User: Here is the target, a bacterial ABM domain-containing protein: MILRGTTADFRGVELAFFRLKNDVSEAQLLAFSERVDNMFLANQEGLLARFLLRGNAGHYADVTFATTQTRAEEICQLWLSHVAAKAYLTLLDECSVDMSFWTRIG

And here is the starting antibody Fv: VH: QVQLVQSGAEVKKPGSSVKVSCKASGYTSIHHIISWVRQAPGQGLEWIGGIDMDSGTTNYNAKFQGRVTITVDKSTTTAYMELSSLRSEDTAVYFCARAVLMPAGWIIGVWGQGTTVTVSS VL: DIQMTQSPSSLSASVGDRVTITCKASQSVDDLLAWYQQKPGKAPKFLIYAADILASGVPDRFSGSGSGTDFTLTISSLQPEDFATYFCQQYYKYPWTFGQGTKLEIK

Here is the predicted structure of the unmutated complex.
Amino acid sequence: MILRGTTADFRGVELAFFRLKNDVSEAQLLAFSERVDNMFLANQEGLLARFLLRGNAGHYADVTFATTQTRAEEICQLWLSHVAAKAYLTLLDECSVDMSFWTRIG
Amino acid sequence: QVQLVQSGAEVKKPGSSVKVSCKASGYTSIHHIISWVRQAPGQGLEWIGGIDMDSGTTNYNAKFQGRVTITVDKSTTTAYMELSSLRSEDTAVYFCARAVLMPAGWIIGVWGQGTTVTVSS
Amino acid sequence: DIQMTQSPSSLSASVGDRVTITCKASQSVDDLLAWYQQKPGKAPKFLIYAADILASGVPDRFSGSGSGTDFTLTISSLQPEDFATYFCQQYYKYPWTFGQGTKLEIK
Repeated sequence: MILRGTTADFRGVELAFFRLKNDVSEAQLLAFSERVDNMFLANQEGLLARFLLRGNAGHYADVTFATTQTRAEEICQLWLSHVAAKAYLTLLDECSVDMSFWTRIG
Repeated sequence: QVQLVQSGAEVKKPGSSVKVSCKASGYTSIHHIISWVRQAPGQGLEWIGGIDMDSGTTNYNAKFQGRVTITVDKSTTTAYMELSSLRSEDTAVYFCARAVLMPAGWIIGVWGQGTTVTVSS
Repeated sequence: DIQMTQSPSSLSASVGDRVTITCKASQSVDDLLAWYQQKPGKAPKFLIYAADILASGVPDRFSGSGSGTDFTLTISSLQPEDFATYFCQQYYKYPWTFGQGTKLEIK
């Protein structure tokens, strides 16, 4: 989990909804997500908070709060450059992914 | 399971237009692109363009700019590709393909069954 | 436009063989490279994205590698159902472009 003291100042959000591949457990998702936090996201300036969420019927959400929408987009673009972040993607059912970027207005 | 179902085969004369439909179903995501890719007999795959099904934003291969129009009907989750001023070289199977946004880019994961368009006099 | 060149154009191999197909981009596409399998009369089937991540349901005898300009698809132990044409595709920038295809014949 990433959570910085300036989280209230966020102006950008990434929302990513997905399901897991068959035979991938929630425990595996959590373990890989922790490595992403520690090895990749902790080093990303302007990332203020990240939460991994469980929904109904095998759905999940990965939610990040950044200083700006552009910064959230930039961090996302770097995802493939790090082995831990790329490994996380192998767990996801790629055709189920619904990812979008938002700017805070309120 | 995501499905893309295309309209049936078309036989057209040179100089006319064709409009192919692609209905998307069985998905939960709303942020996706329908791309159009063609394959002439015995040839490889050629990307024509695509449309963001949510925003309606289009991207076209410059090779087809001016002859192709891609549109979406959000109420029926159907994309359309219209190719005008048809020539015999436009004879091909036309596929629609669904792409989802992943880190660093859009990936095509699902293809329609294809629509054969034959252009002959 | 980024040109994608596959090698070889065709090959024959036996069941159980290890097969390697290469794809070269005219400029760097980072890791933004996908592989597809197409059988005669059928639509392409998604195999690999990000150069080396297997799509859901793809057997682990398939693997991808490479980055930048040079990419490889490997089938570690060829099966009869692997007879097909294989295409690489860059999705680094528009227009998306495909390799010309590699026809794999099993004998």

Where do they meet?

Model: With each chain numbered sequentially, heavy-chain CDR-H1 meets the target strand around D98. CDR-H3 covers target E94, C95, V97 and M99, plus a helical patch of C76, W79, L80 and L89. The light chain gathers around target K86 and E94. All structures and binding outcomes here are computed, and none has been measured.

User: Rate light-chain Y49H with light-chain A55Y: helps, hurts, or neutral?

Model: It hurts predicted binding badly. Light-chain framework residue Y49 originally rests against target E94, while A55 in CDR-L2 grazes target K21 and E94. The mutant has no reliable bound model, so contacts cannot explain the drop. The starting sequence remains the working design.

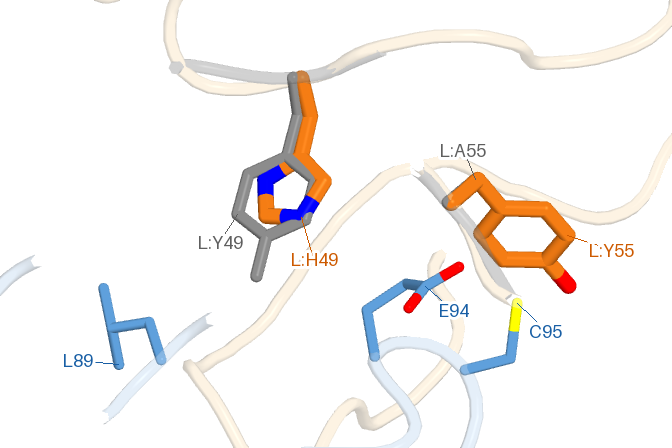
Light-chain Y49H and A55Y are overlaid on the earlier pose, with old side chains gray, new ones orange, and target L89, E94 and C95 blue. Only one of the repeated predictions is pictured each time, with dashes for its possible hydrogen bonds; some don't hold up in repeat predictions, and the text doesn't count them.

User: How does the mutant with heavy-chain R98K and G109E stack up against the working design?

Model: Far behind it in predicted binding, so neither change stays. In CDR-H3, R98 hydrogen-bonds to the backbone of target C95, which heavy-chain G109 just brushes. Lysine has less reach than arginine, and glutamate brings negative charge near an acidic stretch of target. Either might matter, but the mutant cannot be placed with confidence.

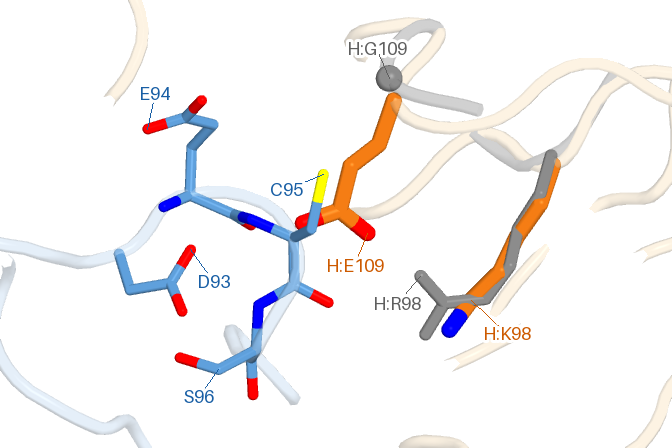
Heavy-chain R98K and G109E are overlaid on the earlier pose beside target D93, E94, C95 and S96.

User: Is the effect of heavy-chain V100L on affinity positive, negative, or null?

Model: Negative, in the prediction. This CDR-H3 valine lightly touches target E94, C95 and V97. Leucine settles against target C95, but heavy-chain H31 loses a hydrogen bond to target D98. The longer side chain may nudge the neighboring loop out of position. Valine stays.

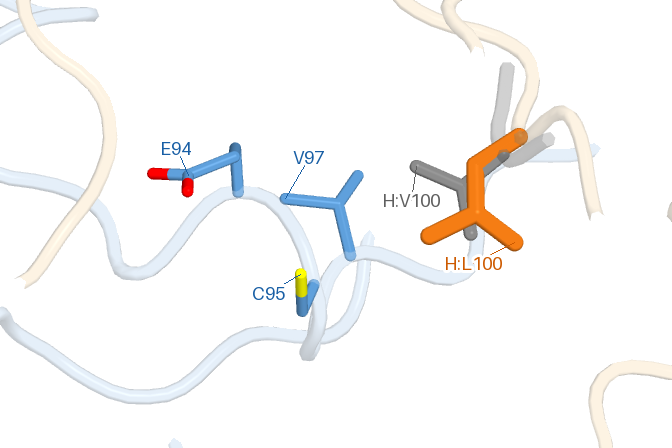
Heavy-chain V100L is shown with target E94, C95 and V97.

User: I only have budget for mutants that improve binding. Does heavy-chain M102V with light-chain A50L qualify?

Model: It doesn't; predicted binding falls sharply. Heavy-chain position 102, in CDR-H3, still contacts target V97. Light-chain position 50, in CDR-L2, still meets target L80 and hydrogen-bonds through its backbone to target K86. Light-chain S56 does lose its hydrogen bond to target D93, but that hardly explains so large a fall, and neither change can be singled out.

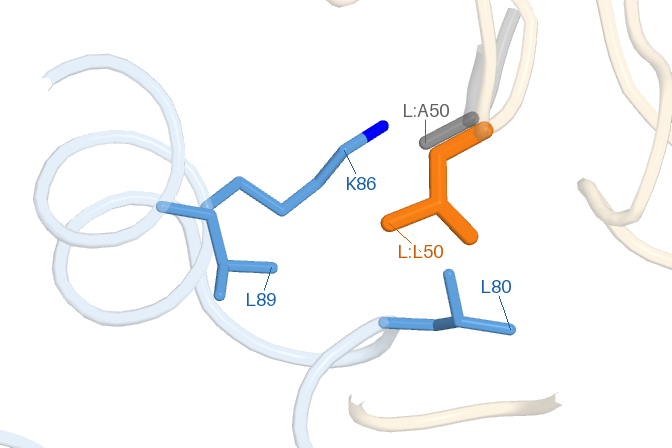
Light-chain A50L is shown with target L80, K86 and L89.

User: Does heavy-chain R98I with light-chain I53V help, hurt, or do neither?

Model: It is predicted to hurt greatly, so both are dropped. Isoleucine's side chain cannot reproduce the arginine's hydrogen bond to target C95, and valine shortens a CDR-L2 residue that lies against target K86, L89 and T90. With no trustworthy pose for the mutant, these are only possible causes. Both replacements of heavy-chain R98 fare poorly, though each has a companion change.

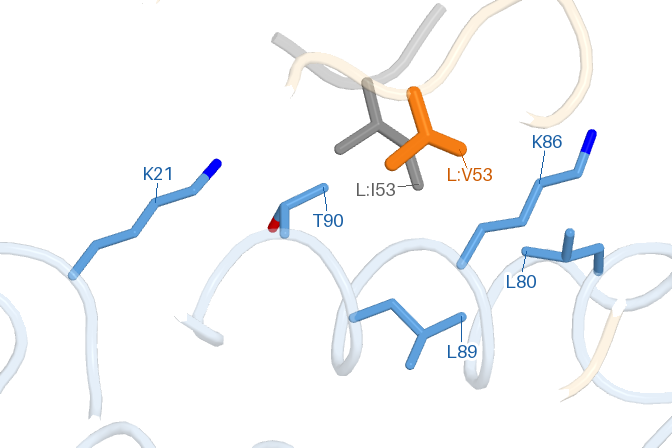
Light-chain I53V is shown with target K21, L80, K86, L89 and T90.

User: Where do heavy-chain I30T and M102I together stand against the working design?

Model: Behind it on modelled binding, so neither is kept. In CDR-H1, I30 makes a backbone hydrogen bond to target D98, whereas threonine hardly reaches that residue. Heavy-chain position 102 keeps its contact with target V97. A shifted CDR-H1 backbone could be responsible, although losing the flexible methionine may also count.

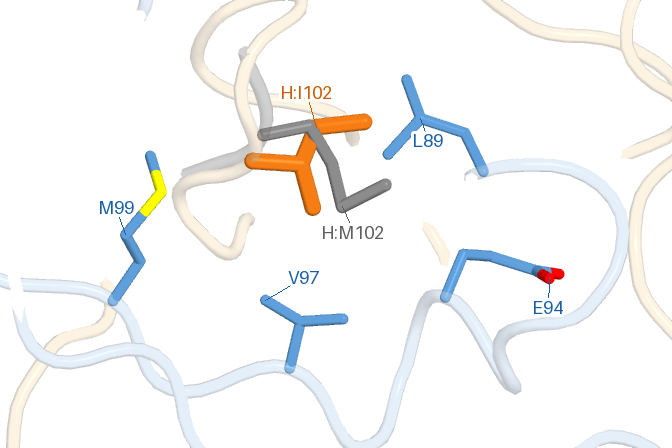
Heavy-chain M102I is shown with target L89, E94, V97 and M99.

User: Is the effect of heavy-chain A104P positive, negative, or null?

Model: Roughly null for predicted affinity. This CDR-H3 alanine contacts target L80; proline keeps that and adds packing and a backbone hydrogen bond with target Q77. Heavy-chain M102 gains target L89 and E94, and light-chain Y49 hydrogen-bonds to the target L89 backbone. However, heavy-chain P103 and light-chain I53 both lose their packing against target L89. The gains and losses seem to cancel, and alanine stays.

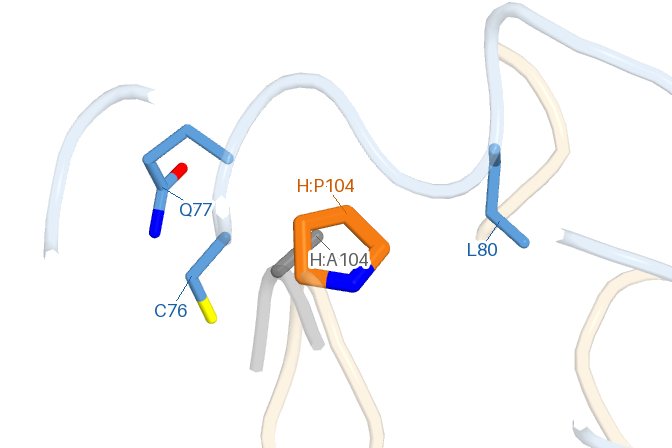
Heavy-chain A104P is shown with target C76, Q77 and L80.

User: Does heavy-chain L101I with light-chain A55I earn a place in my budget?

Model: It doesn't; computed binding drops steeply. In the working design, heavy-chain L101 in CDR-H3 leans on target M99, and light-chain A55 skims target K21 and E94. Both mutants that enlarge this alanine fare badly, which could mean space is tight. Neither isolates that change, though, and neither yields a dependable pose.

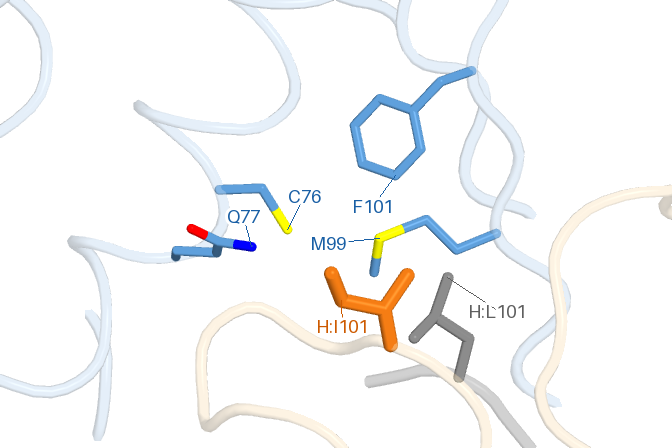
Heavy-chain L101I is shown with target C76, Q77, M99 and F101.

User: Rate light-chain D31E: helps, hurts, or neutral?

Model: It helps predicted binding. Both aspartate and glutamate at this CDR-L1 position form a salt bridge with target K86. Glutamate's extra methylene may let the charges meet at a more comfortable distance or angle. The working design now carries light-chain E31.

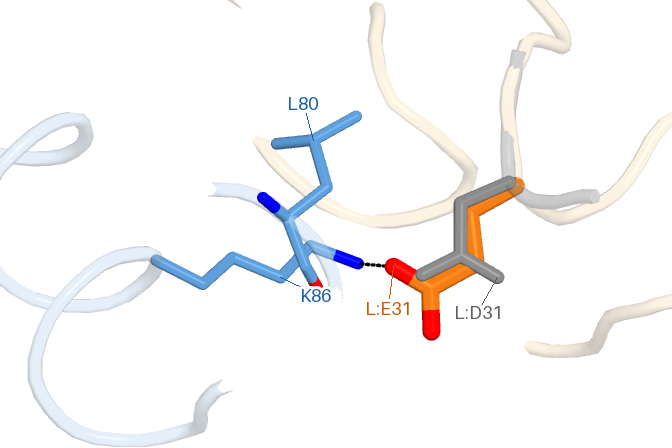
Light-chain D31E is shown with target L80 and K86.

User: How does the mutant with heavy-chain W106Y and G109P compare with that design?

Model: Ahead of it, as modelled. Neither aromatic residue at CDR-H3 position 106 holds a lasting target contact. At heavy-chain 109, glycine's faint touch on target C95 becomes real packing with proline, and heavy-chain V100 now sits against target V97. Proline may fill a gap and steady the loop, though the tyrosine could contribute indirectly. Both changes carry forward.

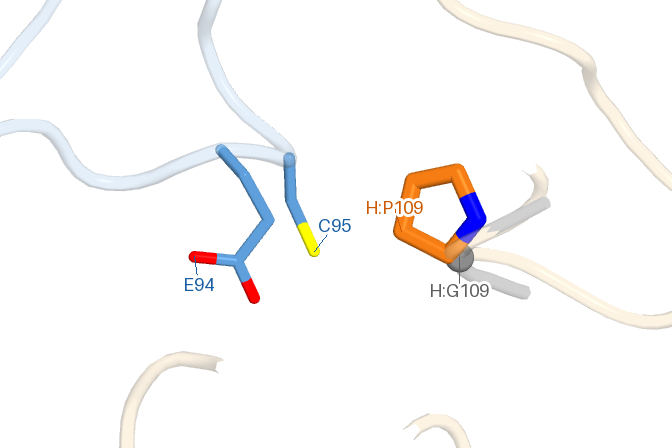
Heavy-chain G109P is shown with target E94 and C95.

User: Is heavy-chain S29G positive, negative, or null for affinity?

Model: About null, by prediction. In the working design, this CDR-H1 serine both touches and hydrogen-bonds to target D98. Glycine leaves only a glancing contact, which suggests that the serine's hydrogen bond is dispensable. The working design is unchanged.

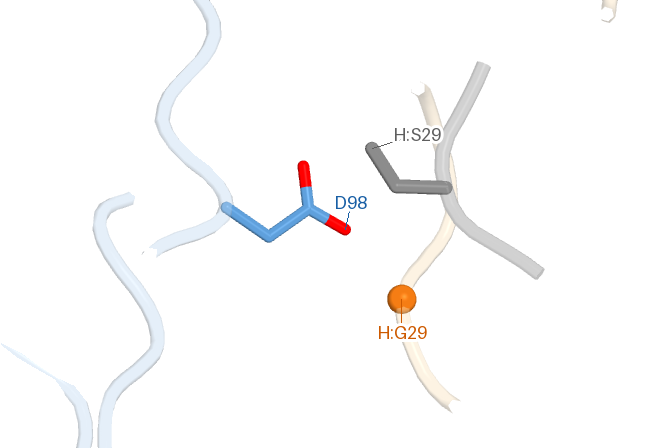
Heavy-chain S29G is shown with target D98.

User: If I pay only for better binding, does heavy-chain S29L with I108M qualify?

Model: It doesn't; expected binding is essentially flat. Leucine trades the serine's contacts for a backbone hydrogen bond to target D98 and hydrophobic contact with target F17. Heavy-chain position 108, in CDR-H3, has no persistent contact either way, while heavy-chain P109 gains target E94. The new contacts bring no clear net benefit, so neither change is kept.

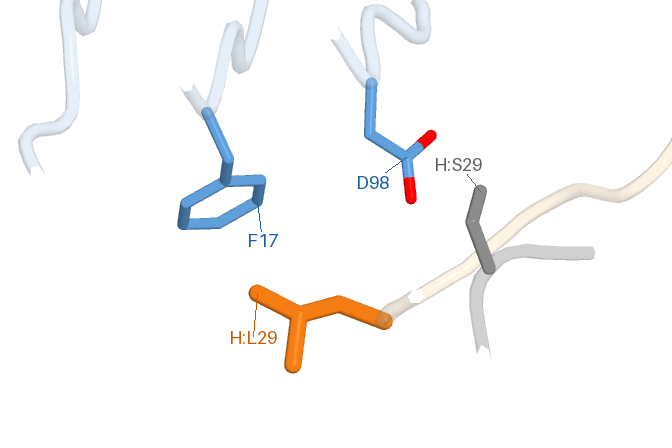
Heavy-chain S29L is shown with target F17 and D98, with the old binder overlaid on the new pose.

User: How would you rate heavy-chain S29K with I107N?

Model: It hurts predicted binding severely. Lysine gives up the serine's hold on target D98, and asparagine in CDR-H3 loses the isoleucine's packing against target E94. Heavy-chain I30 gains packing with target D98, but heavy-chain H31 leaves target S100. Since glycine is tolerated at heavy-chain 29, losing the isoleucine is a plausible cause, though lysine may carry its own penalty. Both are set aside.

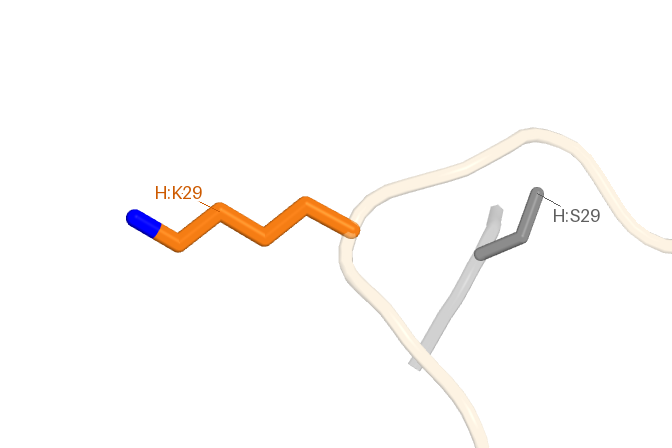
Heavy-chain S29K is shown with the old binder overlaid on the new pose and no target residue near enough to draw.

User: How do heavy-chain S29F and A104G stack up against the working design?

Model: Ahead of it in predicted binding. Phenylalanine lies against target D98 without the serine's hydrogen bond, while glycine exchanges the alanine's packing on target L80 for slight contact with target C76 and L80. Heavy-chain Y27 gains target H59, and heavy-chain I30 gains target F17 and W102, although heavy-chain H31 loses target S100. CDR-H1 may be settling better onto these aromatic residues, through either change or both. Both join the working design.

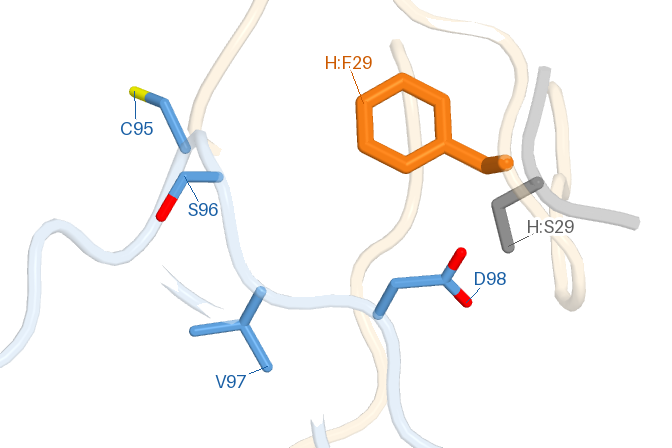
Heavy-chain S29F is shown with target C95, S96, V97 and D98.

User: Is the effect of heavy-chain P103V with light-chain E31W positive, negative, or null?

Model: Strongly negative for computed affinity. Valine keeps the CDR-H3 proline's contacts with target C76, W79 and L89, and adds L80. Tryptophan meets target L80 and S81 but forfeits the salt bridge to K86. Heavy-chain F29 gains target S96, yet heavy-chain Y27 leaves target H59, and the backbone-mediated hydrogen bonds from heavy-chain H31 to target D98 and heavy-chain R98 to target V97 disappear. The lost charge, a less constrained loop, or both could be responsible. Neither change is kept.

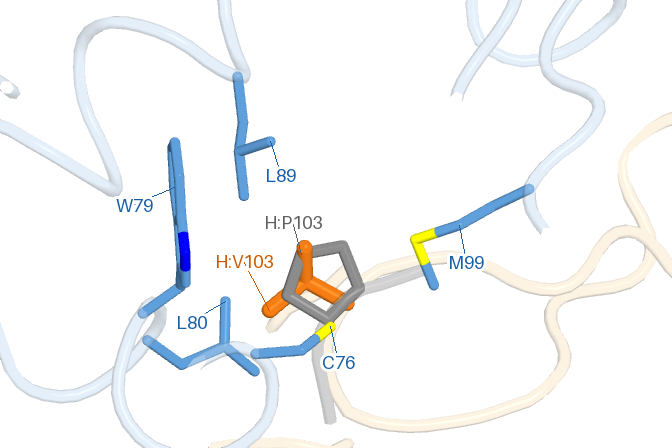
Heavy-chain P103V is shown with target C76, W79, L80, L89 and M99.

User: Which design is best overall?

Model: The one carrying light-chain D31E and heavy-chain S29F, A104G, W106Y and G109P. Its predicted binding is far better than the start's, and its interface is modelled with confidence.

Its sequence is: VH: QVQLVQSGAEVKKPGSSVKVSCKASGYTFIHHIISWVRQAPGQGLEWIGGIDMDSGTTNYNAKFQGRVTITVDKSTTTAYMELSSLRSEDTAVYFCARAVLMPGGYIIPVWGQGTTVTVSS VL: DIQMTQSPSSLSASVGDRVTITCKASQSVDELLAWYQQKPGKAPKFLIYAADILASGVPDRFSGSGSGTDFTLTISSLQPEDFATYFCQQYYKYPWTFGQGTKLEIK

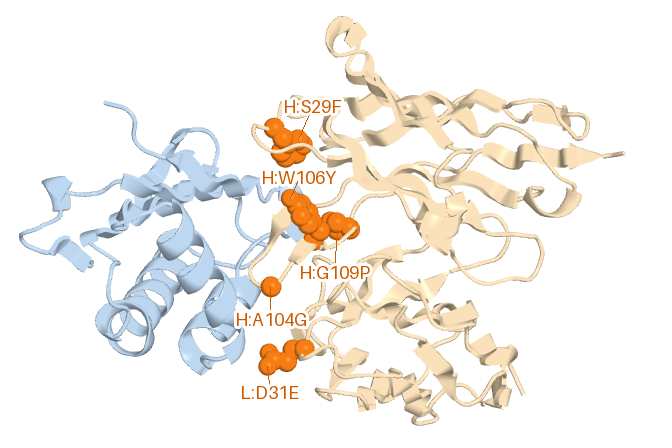
The whole final complex shows the target in pale blue, the binder in pale orange, and side chains that differ from the start as orange spheres.

User: What does this target want from a binder?

Model: The predictions favor acidic partners for target K86, supplied by light-chain E31 and D52, with glutamate preferred over aspartate at 31. That is the only gain traced to a single change.

In heavy-chain CDR-H3, the favored design is largely nonpolar: P103 meets the target's helical patch, V100 and M102 cover target V97, L101 covers target M99 and F101, and I107 and P109 lie along target E94 and C95. Heavy-chain R98 adds hydrogen bonds to the target backbone. Light-chain F46, Y49 and S56 also surround target E94. In CDR-H1, aromatic Y27 and F29 and aliphatic I30 supply packing, while I30 and H31 make backbone hydrogen bonds to target D98. Heavy-chain 29 and 104 accept several side chains.

The predictions disfavor leucine at heavy-chain 100. Less certainly, because the changes come in pairs, they argue against replacing heavy-chain R98, M102, P103 or I107, enlarging light-chain A50 or A55, or removing the charge at light-chain 31. They favor added packing only when the surrounding interface largely holds.